Interviewer: The target is a DUF190 domain-containing protein from Oscillospiraceae: MDRQLIQYTIFVGLADRKTGFQKYSIEKYLSILKNVCGSYHVPFSFHSISGGYFHKDGRYIEENTLSLMLVDIPEKTVIEIAKDLCAFFNQESVMVTSSPTNIIFVNEHIE

The starting nanobody, numbered sequentially along its chain, is: QVQLQESGGGLVQPGGSLRLSCAASGSILEINGMGWYRQTPGNQRELVATISSYDKARYADSLKGRFTISRENAENTVYLQMNSLKPEDTAIYYCKYMILDADDQFHNYWGQGTQVTVSS

Folding the sequences together gives this model.
Amino acid sequence: MDRQLIQYTIFVGLADRKTGFQKYSIEKYLSILKNVCGSYHVPFSFHSISGGYFHKDGRYIEENTLSLMLVDIPEKTVIEIAKDLCAFFNQESVMVTSSPTNIIFVNEHIE
Amino acid sequence: QVQLQESGGGLVQPGGSLRLSCAASGSILEINGMGWYRQTPGNQRELVATISSYDKARYADSLKGRFTISRENAENTVYLQMNSLKPEDTAIYYCKYMILDADDQFHNYWGQGTQVTVSS
């Protein structure tokens, strides 16, 4: 019987809140992301995306974003990770989405 | 190449205060964040407080109001002021730094831990 699991996705922008520019390469931000996830002992997946949004002053901003995918991780832990990413990436906020999902692990050595 | 030196632990009576410090030295290119964690026997390390290089501090919910994290920019030192200590605060306290290394990536560095014991 399959259990329905929750996939959480955390979107963290790379443009610094203070300067509006990306301070580090994507690889450096990935190293920060890995260290944060390591502190919580959670498995994760990620990819980078580009997007745009309007700043509070009305200006259009283009920004690279890292998308961190967490499956079957307690919501409390997901929120703690999101808070850390918000702080260490110097962001005003980060977006967290959730979706129901089913997961299967396939092993090539089935007996 | 990076060395962390923790100090300030020890034995204290309930209601007392301690100030932990952790200084980082060696080949330090850049620090992104610092923090304090604690561990009791049989349990995983838990967050106490973190502070980013942007001075954004974060605390475990259960410790809010009693502990204060701070840093001294010029000395690569992070502090934990612990007030109104309770027996349940007894643990080994570890500092952590996230430091840019020569491989152009950030890595976590952990102190060896300092014992804090709160007893009557």

Designer: All structures and binding outcomes here are computed predictions, with no experiment behind them.

Interviewer: In the binder's CDR3, Q105 rests against target S31. Does binding rise after Q105L?

Designer: Yes, it is predicted to rise, and this variant becomes the running best. Leucine keeps S31 and reaches target E27, probably covering the nonpolar parts of that helix better. Binder T50 also gains contact with target F88, while binder D104 stops packing against target K28.

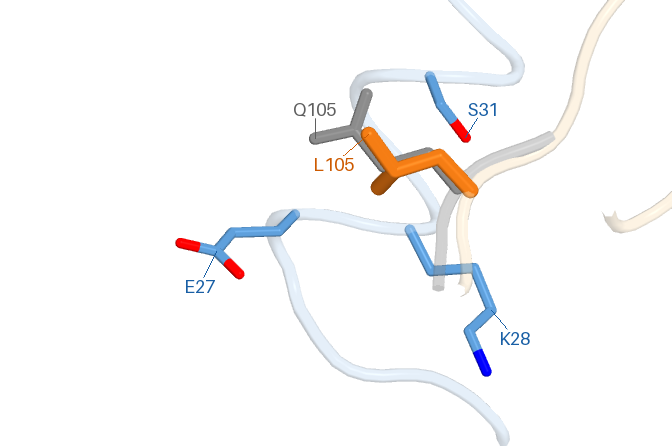
Q105L beside target E27, K28 and S31, with the old side chain gray, the new one orange and target residues blue. Throughout, dashed lines are the polar contacts of just the one model drawn; the text counts only contacts that most of the models share.

Interviewer: S52, in CDR2, touches target A87 and F88. How does S52T compare with the running best?

Designer: It probably matches it, so serine stays. Threonine retains the hydroxyl and the same partners, and its extra methyl seems to add little.

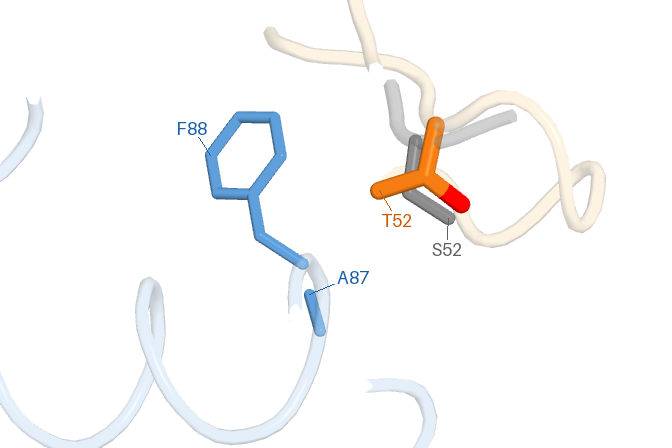
S52T beside target A87 and F88.

Interviewer: Take N32L/S52T/D104G/H107N. Besides S52, this replaces CDR1's N32, against target I32; D104, salt-bridged to target K28; and H107, grazing target N35. Does it bind less or more avidly?

Designer: More avidly in the model, and all four replacements carry forward. Binder L32 touches both target I32 and F88, plausibly suiting that hydrophobic patch better than asparagine. The K28 salt bridge and binder T50's packing disappear, while binder N108 gains a backbone hydrogen bond to target N35. S52T alone changed little, and the others cannot be credited individually.

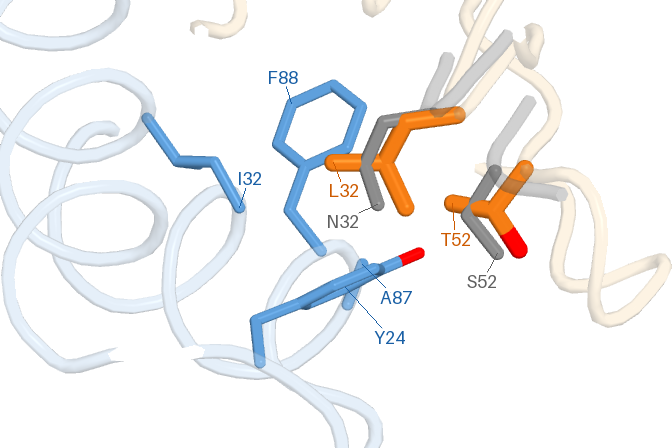
N32L and S52T near target Y24, I32, A87 and F88.

Interviewer: Binder Y54 touches target N90, R58 forms salt bridges with target E80 and D84, M98 contacts target I32 and F88, and G104 skims target K28. Does Y54L/R58I/M98E/G104L raise binding?

Designer: No, predicted binding falls sharply, and no reliable pose emerges. Isoleucine cannot form those salt bridges, and glutamate would bring charge into a hydrophobic patch. Either could hurt, but their effects are not separated.

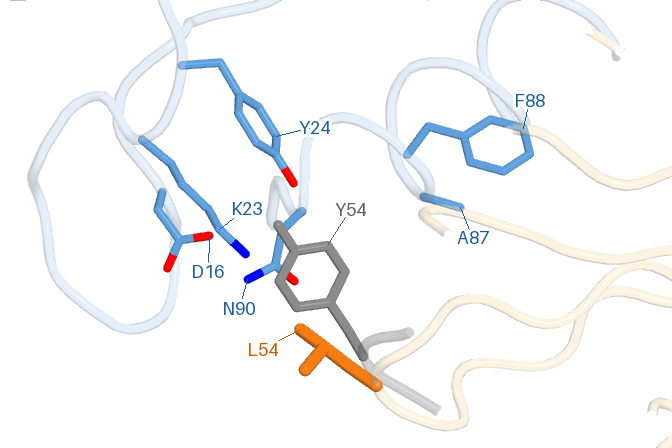
Y54L laid onto the earlier design's pose, near target A87, F88 and N90.

Interviewer: Binder R58 also lies against the like-charged target K83. How does R58K alone fare?

Designer: It probably equals the running best, and arginine stays. Lysine keeps the E80 and D84 salt bridges and hydrogen-bonds to target Y40. Binder K56 gains a hydrogen bond to target N90, while N108 loses its backbone bond to target N35. Positive charge appears to be what counts here.

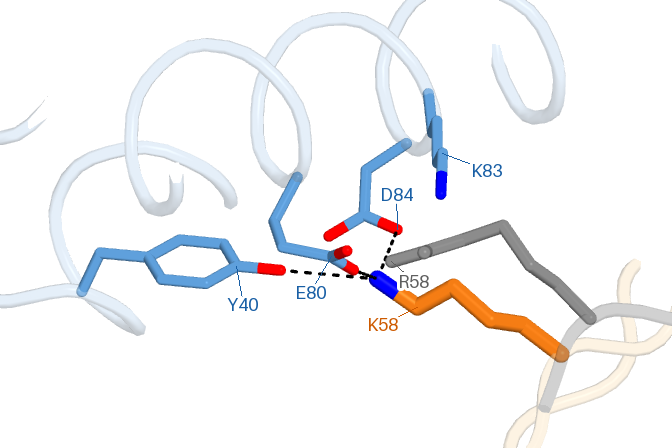
R58K among target Y40, E80, K83 and D84.

Interviewer: Binder L32 meets target I32 and F88, T50 grazes target D84, Y54 touches target N90, and R58 pairs with the target's acids. Is L32K/T50D/Y54F/R58H less or more avid?

Designer: Far less avid by prediction, with no dependable placement. Lysine may resist burial, aspartate may repel D84, and mostly neutral histidine is a poor substitute for arginine. No single cause stands out.

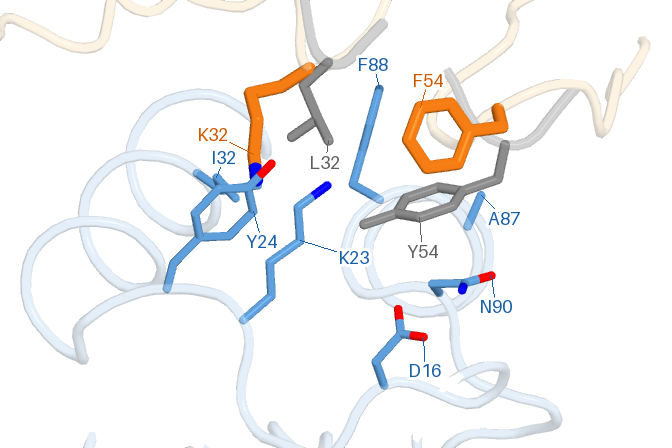
Y54F and L32K laid onto the earlier design's pose, near target I32, F88 and N90.

Interviewer: Binder G33 barely reaches target F88, L100 touches target K28, and L105 covers target E27 and S31. F106 lies against target Y24, K28 and I32, with its backbone hydrogen-bonded to S31 and N35. Does G33Y/L100F/L105R/F106K improve binding?

Designer: No, the prediction is much worse, and the pose is unresolved. Exchanging the F106 ring for a positive charge beside K28 is one plausible cause, though the added bulk elsewhere could contribute.

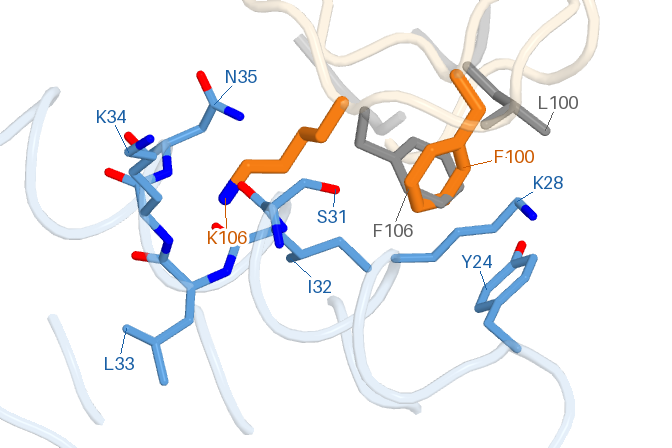
F106K and L100F laid onto the earlier design's pose, near target Y24, K28, S31 and I32.

Interviewer: K96, in CDR3, hydrogen-bonds to target S39. How does K96H/F106N, which also replaces that ring on the target helix, compare?

Designer: It probably underperforms badly, and the model cannot place it confidently. Histidine may not reach S39, while asparagine offers little hydrophobic surface to Y24 and I32.

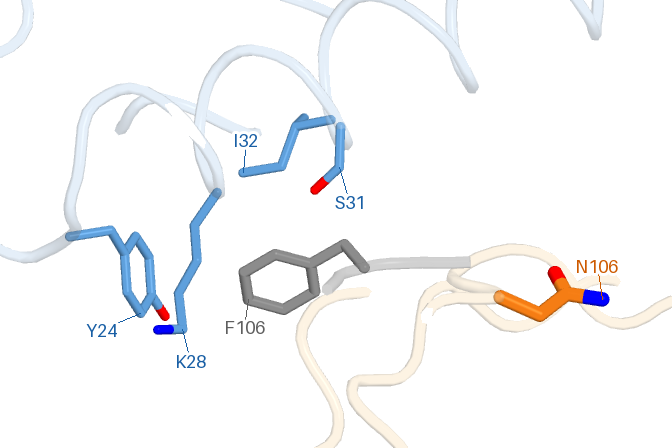
F106N laid onto the earlier design's pose, near target Y24, K28, S31 and I32.

Interviewer: L32Q/G33I/Y54W/F106L changes binder residues facing target I32, F88, N90 and Y24. Is it less or more avid?

Designer: Much less avid, as modelled, with no trustworthy pose. Position 106 remains hydrophobic, but a more polar residue at 32 and bulkier ones at 33 and 54 prevent any verdict on leucine there.

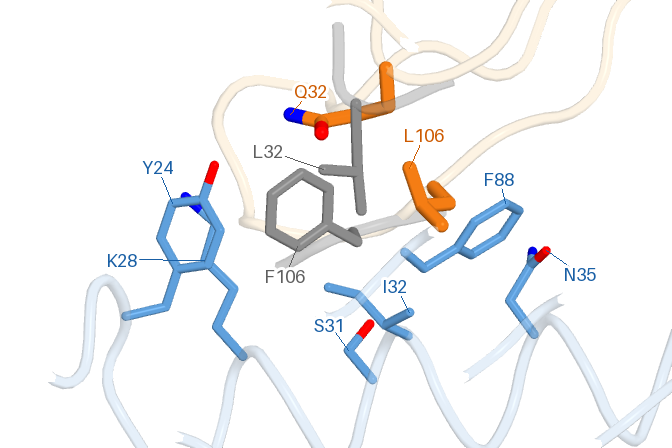
F106L and L32Q near target Y24, K28, I32 and F88.

Interviewer: Binder G104 hardly touches target K28. Does binding rise after G104Y?

Designer: No, predicted binding stays about flat, so glycine remains. Tyrosine also only brushes K28, suggesting that this position has room but little to grip.

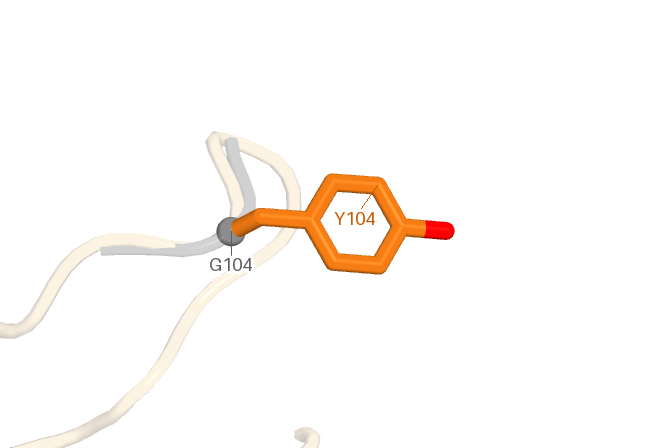
G104Y, with no target residue close enough to be drawn.

Interviewer: What does K96L alone do, at the binder lysine that bonds to target S39?

Designer: It probably falls far below the running best. Leucine makes no lasting target contact, and binder N108 loses hydrogen bonds to target N35 and S39. Lysine may therefore support a small polar network beyond its own bond.

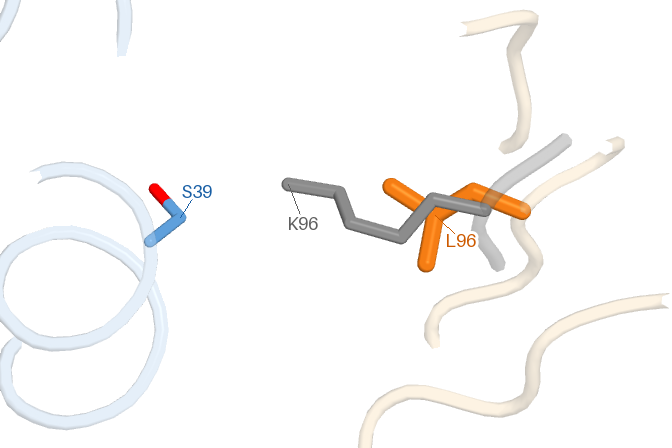
K96L beside target S39.

Interviewer: E30, in CDR1, forms a salt bridge with target K23 and both hydrogen-bonds to and rests against target Y24. Is E30L less or more avid?

Designer: Far less avid in the prediction, which no longer settles on a pose. Leucine resembles glutamate in size but can make neither polar interaction, so the carboxylate looks like an anchor for this target loop.

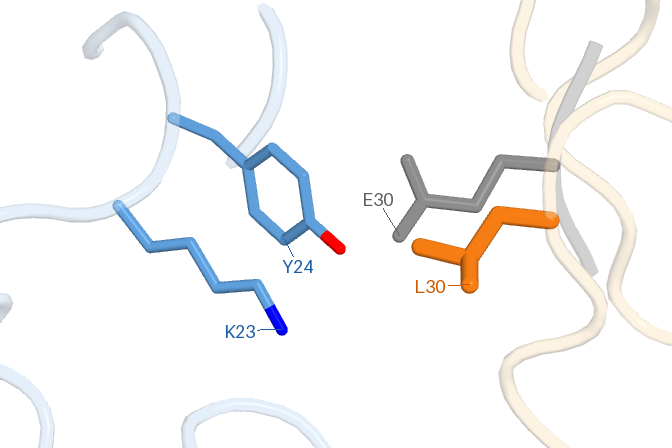
E30L beside target K23 and Y24.

Interviewer: Binder L105 covers target E27 and S31, and F106 lies against target Y24, K28 and I32. Does L105Y/F106E strengthen binding?

Designer: No, computed binding drops steeply, leaving the pose uncertain. Glutamate might pair with K28 but would face the hydrophobic I32. Every variant lacking F106 fares badly, although each carries other replacements too.

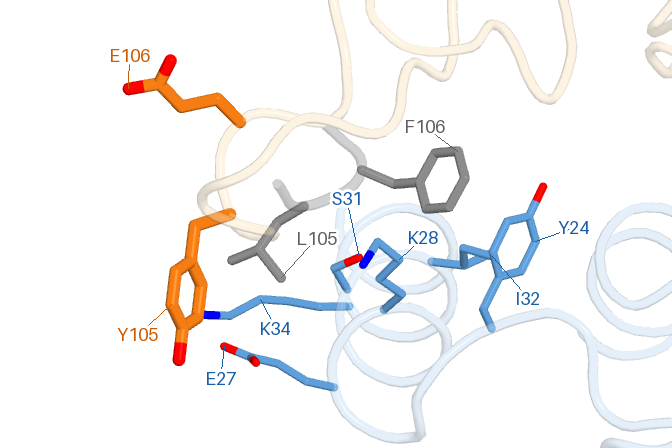
F106E and L105Y laid onto the earlier design's pose, near target Y24, E27, K28 and I32.

Interviewer: Binder T52 sits against target A87 and F88. How does T52V compare?

Designer: It probably does much worse. Valine has nearly the same shape and touches the same residues, so the contacts do not explain it. Since serine and threonine both serve, the hydroxyl may matter, perhaps for the loop's own structure.

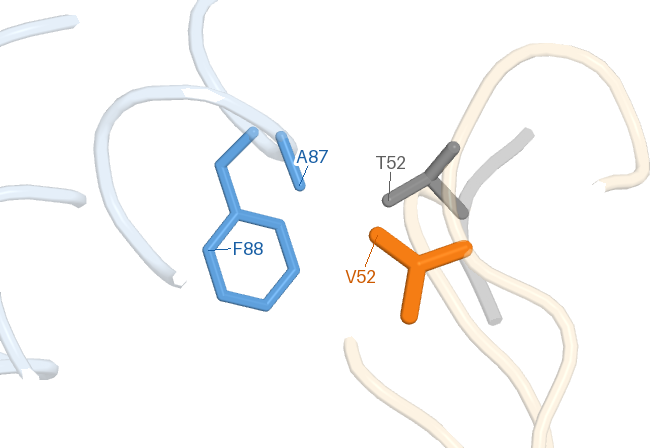
T52V beside target A87 and F88.

Interviewer: Binder G33 only grazes target F88. With G33Y alone, is binding less or more avid?

Designer: Less avid, by prediction. Tyrosine does pack against F88, but binder N108 loses its backbone bond to target N35. The ring may crowd the interface, or the loop may need glycine's flexibility.

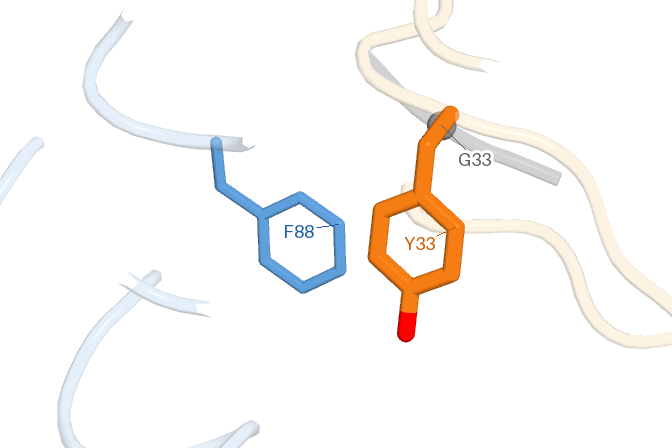
G33Y beside target F88.

Interviewer: In CDR3, M98 contacts target I32 and F88, while D103 has no stable partner. Does binding rise after M98L/D103T?

Designer: Yes, it is expected to rise, making this the running best. L98 keeps F88 and trades I32 for target N35, and binder F106 now packs against target S31. T103 stays off the target. Branched leucine may fit more snugly, though removing the aspartate's charge could also help.

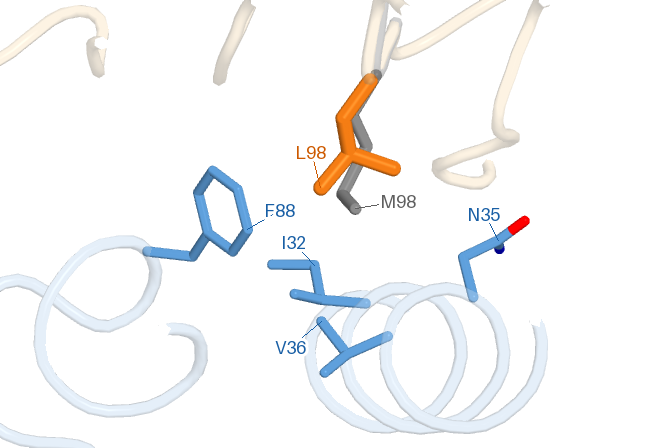
M98L among target I32, N35, V36 and F88.

Interviewer: Binder L32 meets target I32 and F88, and Y54 touches target N90. How does L32F/Y54F fare?

Designer: It probably trails the running best by a wide margin. F32 additionally reaches target Y24 and F54 keeps N90, but binder L98 shifts from target F88 to I32. The larger ring may disturb the packing, or the missing tyrosine hydroxyl may matter.

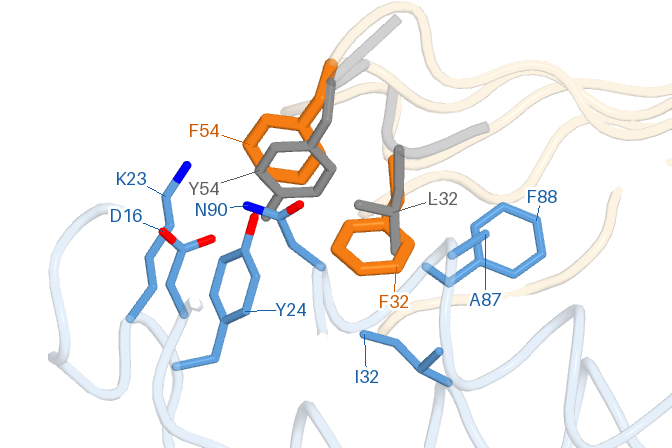
L32F and Y54F near target Y24, I32, F88 and N90.

Interviewer: Neither L29 in CDR1 nor A102 in CDR3 holds a steady target contact. Is L29I/A102P less or more avid?

Designer: About equally avid in the model, so neither is kept. Both new residues also stay clear of the target, which likely explains the similar result.

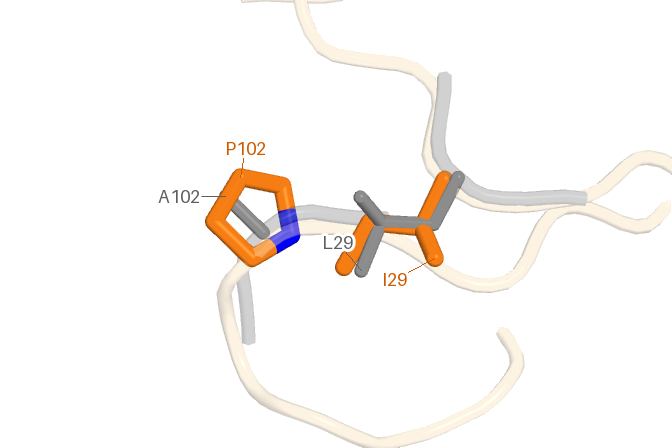
L29I and A102P, with no target residue close enough to be drawn.

Interviewer: Which design comes out best overall?

Designer: The one carrying N32L/S52T/M98L/D103T/D104G/Q105L/H107N. It is predicted to bind far better than the start, with a confidently modelled interface. Its sequence is: QVQLQESGGGLVQPGGSLRLSCAASGSILEILGMGWYRQTPGNQRELVATITSYDKARYADSLKGRFTISRENAENTVYLQMNSLKPEDTAIYYCKYLILDATGLFNNYWGQGTQVTVSS

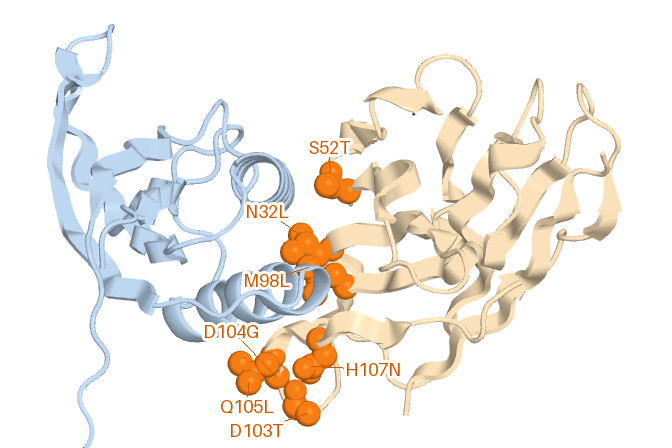
The final complex, with the target pale blue, the binder pale orange and side chains that differ from the start as orange spheres.

Interviewer: What does this target want from a binder?

Designer: The predictions favor closely fitted hydrophobic side chains over target I32, F88 and the neighboring helix surface: leucines at binder 32, 98 and 105, with L100 and F106 against target K28. Of those, only L105 is shown to help by itself.

Around that core they favor specific polar partners. Binder E30 serves target K23 and Y24, binder K96 and N108 serve target S39 and N35, and arginine or lysine at binder 58 meets target E80 and D84. Position 52 prefers serine or threonine, and 33 does better as glycine than tyrosine. Positions 29, 102 and 104 look more tolerant.

The clearest things to avoid are nonpolar substitutes for E30, K96 or T52, each very costly alone. Charges in the hydrophobic patch and loss of the F106 ring also look risky, though that evidence comes from combined replacements. Extra bulk deserves caution too, since a larger side chain can touch more of the target and still lower predicted binding.